The target was an antibiotic biosynthesis monooxygenase domain protein from bacteria.

Target sequence: MHNVGDILWPESFRWRVAMTVIISGYLDFENPEDVPKLIASARPHIEGALSEEGCIAYSWTEDHLTRGRIWVYEEWSSSETLSAHLKSHWYTDMAGHLASYSMKPGAVVKKYRVDLEEPVYDEDGNPRGDFFTADG

Starting nanobody, numbered sequentially along the chain: QVQLQESGGGLVQAGGSLRLSCAASGSTSSLWSMGWYRQAPGKQRELVAVIVGSYTSYADSVKGRFTISRDNAKNTVYLQMDSLRPEDTAVYYCNALDAGPTWEEYWGQGTQVTVSS

Modelled complex:
């Protein structure tokens, strides 16, 4: 609720903060030799997702240490744009593509709501583990 | 907790047809995929067909002969097998992946399909 002078806003009005949502996780496949082919042939699905409103990042990459593992990284401008993606044919087409290979159980796919974002390096070029921007 | 029950296996002559059924019960609303694997004696289990939403996919060895479909009202997935060959002889297993927090996998008990020459 915002007050500007003596004007009261309606109860339903409130400021909204669009928070970036990060998706990070991995899927494992039974046949590691299929993973490069899977990723290469996923290009149309990846380009499609990247064309969606609010898609900032959409990446599927092979793990070089754990054979048969594919890492997923996505970045969406808000939970609303992520929700639209999850209802779209771009999501279902990618899901079908992944499922056409023999997937193992135990996938880990999580989402993170971002409340603060800043560079890792400060203006002097020092890597920082703390959050250091006053006005962000 | 999901239970899968296959049915419809049996003995059939080469060139014949069978229809397998897999009834899912329990907490089925979060199932992401359902599909069929098969395992012949002495061989590794292999993916035959899978359905995710309306998307279907098939092993090369069965394309054009097998069709996977789903009846959502009955929570049942079917495998229509036409133009059967002796090399299709195997135990057929229903499989499901649950997109819950830990992505659990469920298997049926299997149904024998035997194709005689």
């Amino acid at each position: 609720m915002h007050n500007v002078g003596d004007i009261l806003w309606p109860e339903s009005f409130r400021w909204r903060v669009a928070m970036t949502v990060i998706i990070s996780g991995y899927l494992d496949f039974e046949n590691p030799e299929d993973v490069p082919k899977l990723i290469a042939s996923a290009r149309p699905h990846i380009e499609g997702a990247l064309s969606e409103e609010g898609c900032i990042a959409y990446s599927w990459t092979e793990d070089h240490l754990t054979r048969g593992r594919i890492w997923v990284y996505e970045e969406w401008s808000s939970s609303e744009t992520l929700s639209a993606h999850l209802k779209s044919h771009w999501y279902t087409d990618m899901a079908g593509h992944l499922a056409s290979y023999s997937m193992k159980p135990g996938a880990v796919v999580k989402k993170y709501r971002v409340d603060l974002e800043e560079p890792v390096y400060d203006e002097d070029g020092n890597p920082r583990g703390d959050f250091f921007t006053a006005d962000g | 907790q999901v239970q899968l029950q296959e049915s419809g296996g049996g003995l059939v002559q080469a060139g014949g047809s069978l229809r397998l059924s897999c009834a899912a019960s329990g907490s089925t609303s979060s199932l992401w995929s359902m599909g069929w694997y098969r395992q012949a004696p002495g061989k590794q289990r292999e993916l035959v067909a899978v359905i995710v939403g309306s998307y279907t996919s098939y092993a090369d060895s069965v394309k054009g002969r097998f069709t996977i479909s789903r009846d959502n009202a009955k929570n049942t997935v079917y495998l229509q097998m036409d133009s059967l060959r002796p090399e299709d002889t195997a135990v057929y297993y229903c499989n499901a992946l649950d997109a819950g927090p830990t992505w659990e996998e469920y298997w049926g008990q299997g149904t024998q399909v035997t194709v005689s020459s």

All structures and rankings here came from computation, and none reflects a measured affinity.

## Mutant 1: L97M

The CDR3 swap L97M ranked higher than the starting design and became the reference, the design on which further swaps were made and judged. Leucine had touched only target M103, whereas methionine also reached P105, perhaps because its longer, flexible chain suited this loop. Binder L47 gained contacts with target S100 and Y101, and binder V52 with G96.

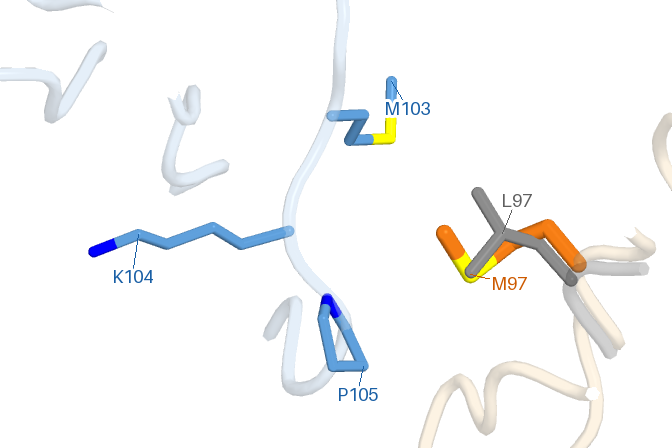
L97M beside target M103, K104 and P105, with the old side chain gray, the new one orange and target residues blue. Throughout, dashed lines are the polar contacts of just the one model drawn; the text goes by what most predictions agree on, which may be fewer bonds.

## Mutant 2: E105R

With E105R in CDR3, predicted affinity fell sharply. Glutamate had rested against target P105; arginine instead formed a hydrogen bond to the backbone of target M103, and binder V50 replaced S57 against target S100. The new bond apparently did not offset the charge reversal or the altered packing.

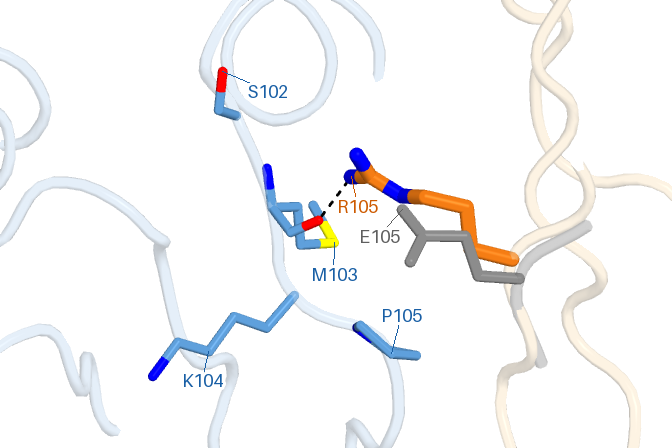
E105R beside target residues S102 to P105.

## Mutant 3: V52A+S57I

The CDR2 pair V52A+S57I was strongly disfavored by the calculation. V52 and S57 had met G96 and S100 on the target helix, but the mutant could not be placed reliably. Either trimming the valine or replacing a small hydroxyl-bearing side chain with a branched hydrocarbon could have been responsible.

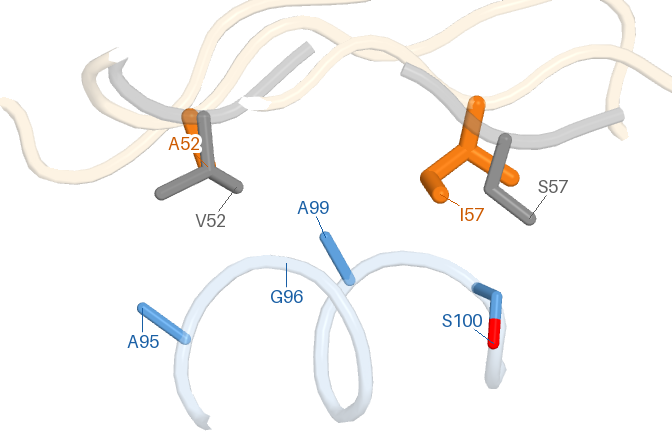
V52A+S57I beside target A95, G96, A99 and S100.

## Mutant 4: V50L

V50L, in CDR2, ranked far lower than the reference. Leucine kept valine's contact with target A99 and added S100, but binder S57 lost S100 and binder L47 lost target Y101. The extra carbon may have crowded its neighbors off the surface.

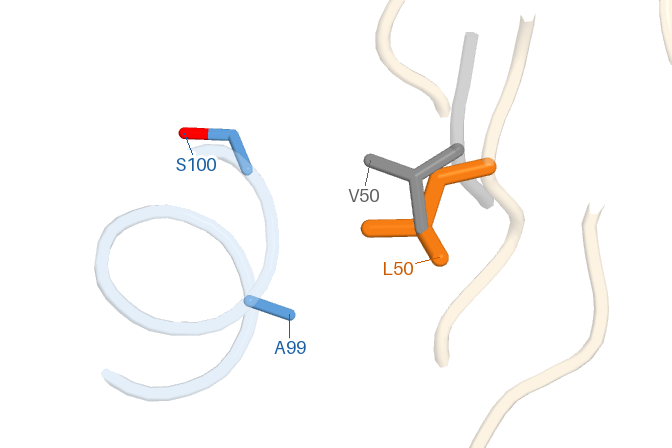
V50L beside target A99 and S100.

## Mutant 5: V50F+M97I

Predicted affinity fell steeply for V50F+M97I. The original side chains had covered target A99, M103 and P105, and no dependable complex emerged after the swaps. A bulky ring against the helix and a branched chain against the loop were both plausible causes.

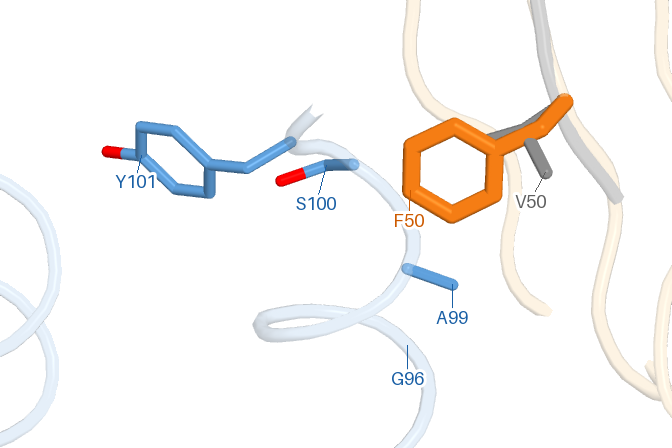
V50F, laid onto the earlier design's pose, beside target G96, A99, S100 and Y101.

## Mutant 6: W32N

The calculation heavily disfavored the CDR1 swap W32N. Tryptophan had lain across target A95, A99 and M103 and hydrogen-bonded to Y91; with asparagine, the binding arrangement was uncertain. A small amide probably could not replace a ring that bridged helix and loop.

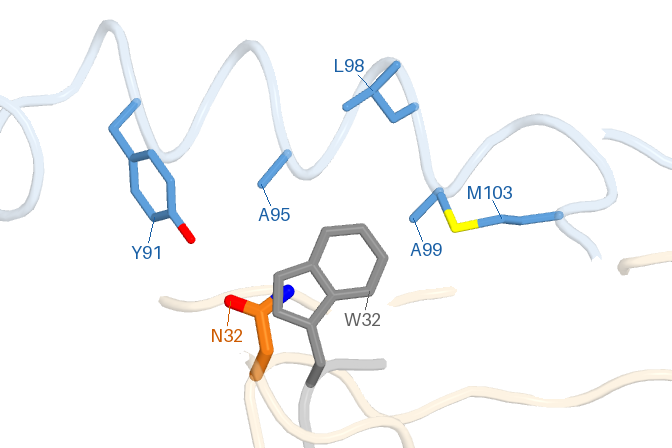
W32N beside target Y91, A95, L98, A99 and M103.

## Mutant 7: Y55L

Y55L in CDR2 ranked far lower. Tyrosine had covered target G96, where the lack of a side chain leaves the helix backbone accessible. Branched, wholly nonpolar leucine may have suited that patch poorly, although there was no reliable model to show how.

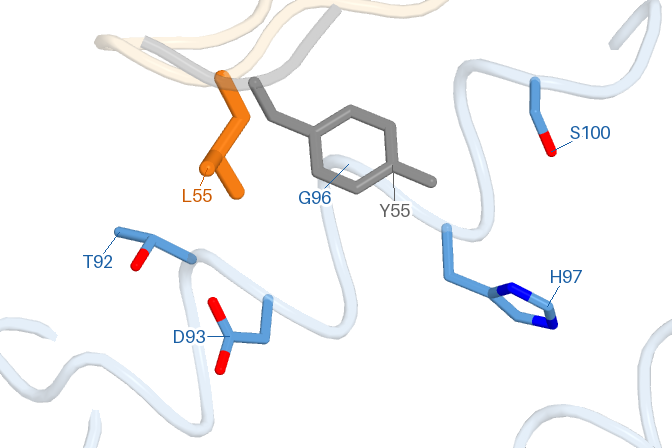
Y55L beside target T92, D93, G96, H97 and S100.

## Mutant 8: G53D+P101Y

Predicted affinity rose with G53D+P101Y, and both swaps joined M97 in the reference. Neither old residue had made a steady contact. D53 in CDR2 now grazed target T92, while the new CDR3 tyrosine brushed target A107 and V108.

Nearby, binder T102 met target G106, and binder W103 gained contact with target L27 and a backbone hydrogen bond to A107. Removing proline may have let CDR3 pair more fully with the target strand, but neither swap was tested alone.

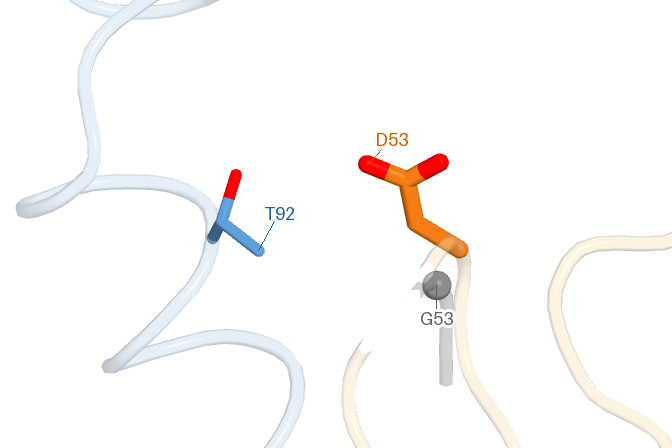
G53D beside target T92.

## Mutant 9: V52W+S57N

V52W+S57N was strongly disfavored by the calculation. In the reference, V52 touched target A95; tryptophan spread over Y91, T92, A95, G96 and A99. Binder N57 added a hydrogen bond to target S100, and binder Y55 bonded to T92 and D93. However, framework L47 lost target S100 and Y101, suggesting that added bulk at one end of the helix unseated the other.

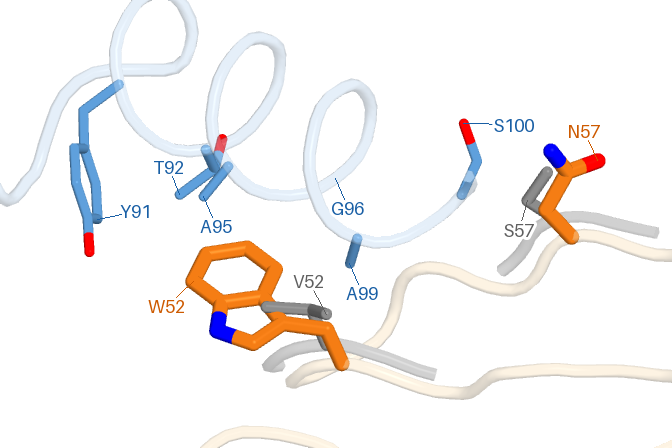
V52W+S57N beside target Y91, T92, A95, G96, A99 and S100.

## Mutant 10: V50E+D53T

V50E+D53T brought a large fall in predicted affinity. Glutamate only skimmed target A99, which valine had sat against, and threonine lightly touched target T92 and A95. Binder V52 and Y55 gained helix contacts, but W32 lost target A99 and L47 again lost both partners. A charge beside nonpolar A99 was a plausible cost, though not an isolated one.

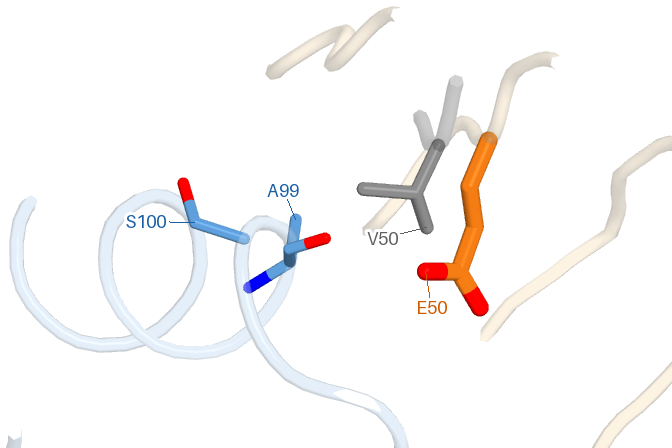
V50E beside target A99 and S100.

## Mutant 11: E105L

E105L ranked lower than the reference. Leucine preserved the contact with target P105, but others shifted: binder V50 displaced S57 at target S100, while binder W103 left target L27 and took over G106 from binder T102. Together with E105R, this suggested that glutamate offered more than packing, although the contacts revealed no charged partner.

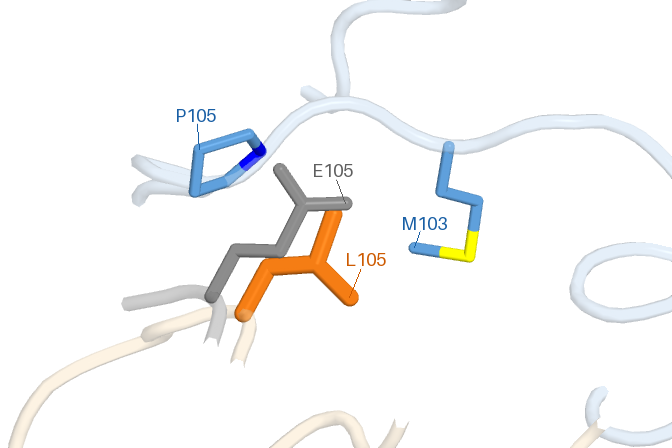
E105L beside target M103 and P105.

## Mutant 12: M97R

The calculation ranked M97R far lower. Methionine had fitted against target M103 and P105, whereas the arginine mutant found no convincing placement. These nonpolar side chains probably offered little compensation for stripping water from a charged group.

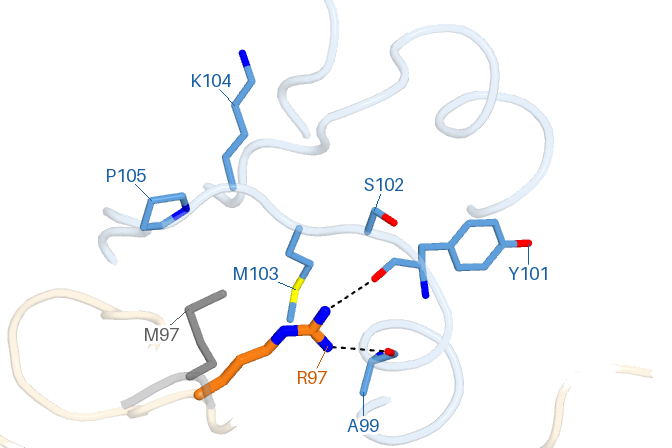
M97R beside target A99 and residues Y101 to P105.

## Mutant 13: Y55W+W103F

For Y55W+W103F, predicted affinity fell greatly. W55 extended the contact with target G96 to H97 and S100. In CDR3, F103 kept the backbone hydrogen bonds to target G106 and A107 and still leaned on A107, but lost tryptophan's contacts with L27, M103 and V109. That lost nonpolar coverage seemed the likelier cause, though W55 could have contributed.

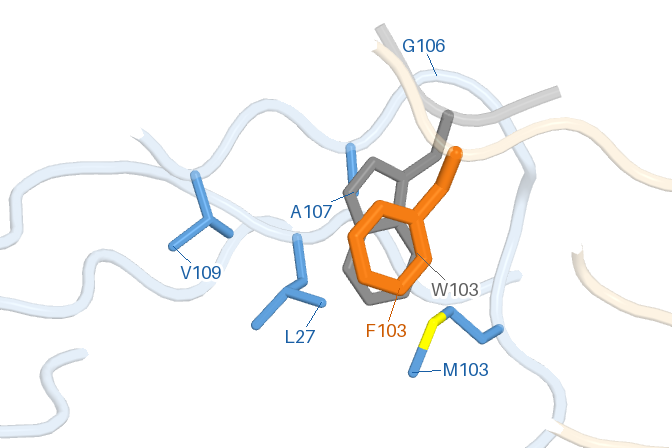
W103F beside target L27, M103, G106, A107 and V109.

## Mutant 14: Y55G

Y55G was disfavored by the calculation. Removing the ring gave up the contact with target G96 and supplied no lasting replacement. Glycine may also have made CDR2 more flexible.

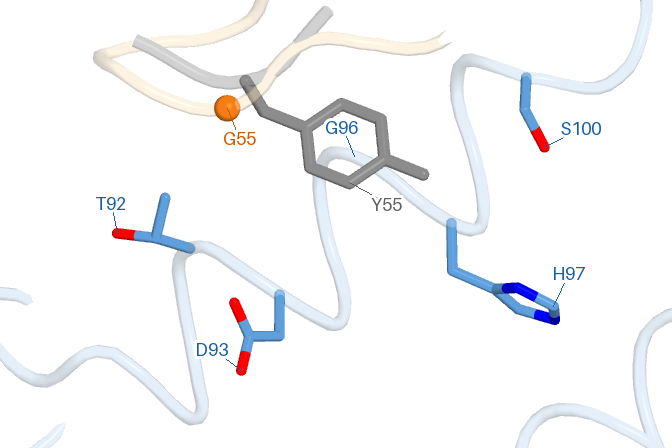
Y55G beside target T92, D93, G96, H97 and S100.

## Mutant 15: V50L

V50L, now made on the reference carrying G53D+P101Y, ranked lower, though less severely than before. Both valine and leucine touched target A99, so the contacts did not explain the drop. It was nevertheless consistent with limited room at this position.

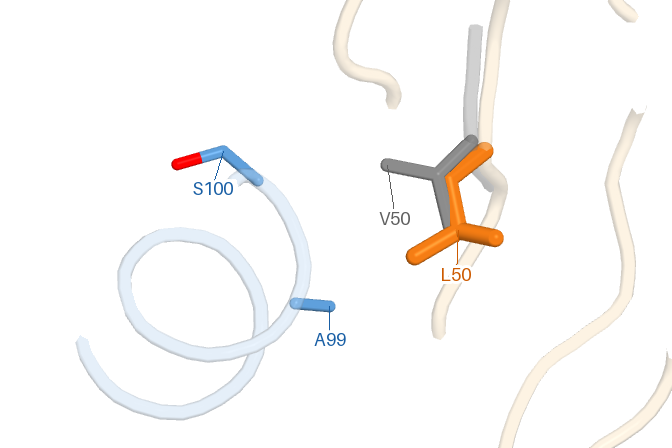
V50L beside target A99 and S100.

## Mutant 16: Y55Q+T102V

The calculation favored Y55Q+T102V, which became the reference. Glutamine retained the contact with target G96, reached T92 and hydrogen-bonded to D93, whose carboxylate is a natural partner for an amide. In CDR3, valine met target G106 as the similarly shaped threonine had, and elsewhere binder V52 gained target A99. A polar bond made without extra bulk may have helped, but the swaps' contributions were not separated.

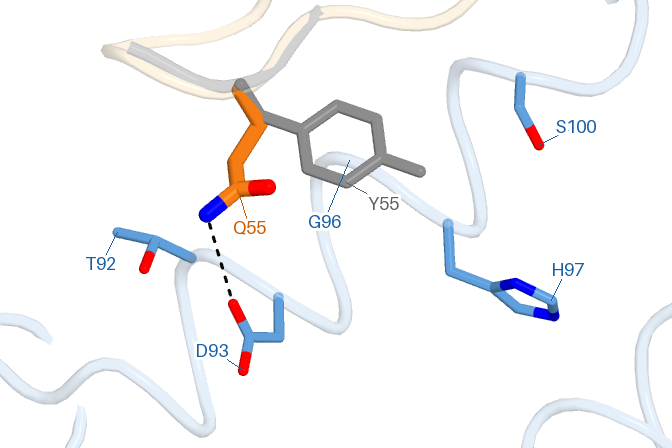
Y55Q beside target T92, D93, G96, H97 and S100.

## Mutant 17: M97E

With M97E, predicted affinity fell sharply. Once glutamate replaced the methionine lying against target M103 and P105, no trustworthy complex was obtained. Both signs of charge had now fared badly here, pointing to a preference for a nonpolar side chain.

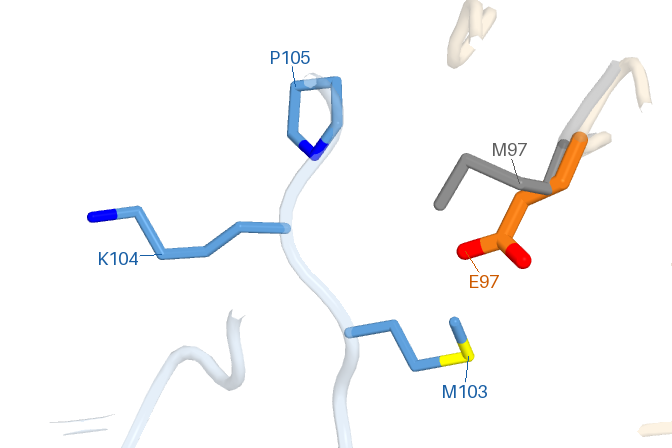
M97E, laid onto the earlier design's pose, beside target M103, K104 and P105.

## Mutant 18: Y101G

The CDR3 swap Y101G left the ranking essentially unchanged, and the reference was kept. Tyrosine had only brushed target A107 and V108, and glycine still grazed A107. Binder D53 settled against target T92, and binder V102 against V108. The ring therefore appeared dispensable, hinting that mutant 8 had benefited from losing proline or gaining D53.

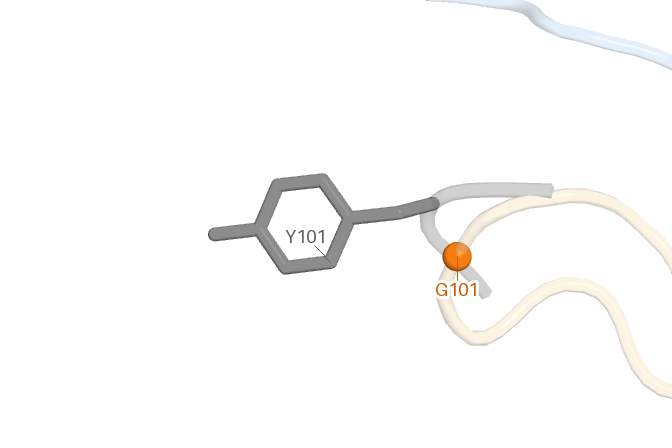
Y101G, with no target residue close enough to be drawn.

## The final design

Mutant 16 was the best overall. It carried L97M+G53D+P101Y+Y55Q+T102V, ranked far higher than the starting nanobody and had a confidently predicted interface.

Final sequence: QVQLQESGGGLVQAGGSLRLSCAASGSTSSLWSMGWYRQAPGKQRELVAVIVDSQTSYADSVKGRFTISRDNAKNTVYLQMDSLRPEDTAVYYCNAMDAGYVWEEYWGQGTQVTVSS

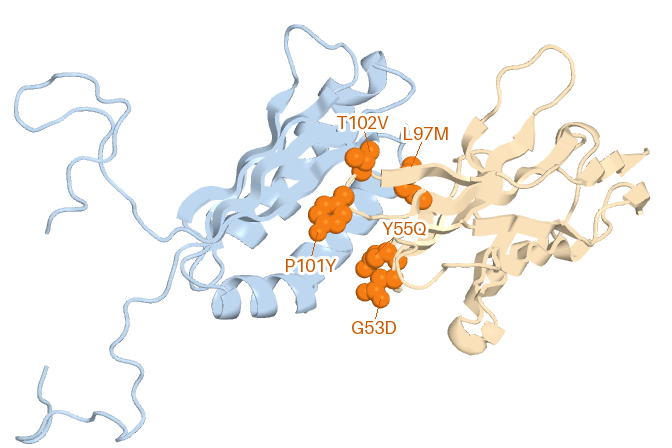
The final complex, with the target pale blue, the binder pale orange and side chains that differ from the start as orange spheres.

The predictions favored a binder that covered the target's helix, loop and strand together. Binder W32 spanned target A95, A99 and M103, while flexible, nonpolar M97 met M103 and P105. Binder W103 combined a large ring against target L27, M103 and A107 with backbone pairing to G106 and A107. Beside target P105, glutamate at binder position 105 was preferred to leucine or arginine.

Along the helix, the favored binder side chains were modest in size: V50 and V52 against target A99, S57 against S100, and polar Q55 bonded to D93. The framework also took part, with L47 against target S100 and Y101, and Y37 hydrogen-bonded to target S102.

The calculations argued against charge at binder position 97, a small polar replacement for W32, anything larger than valine at 50, and leucine or glycine at 55. Paired swaps suggested similar caution about shrinking W103 or changing V52 and S57. Added contacts tended to be disfavored when they came at the expense of those already made by L47 or S57.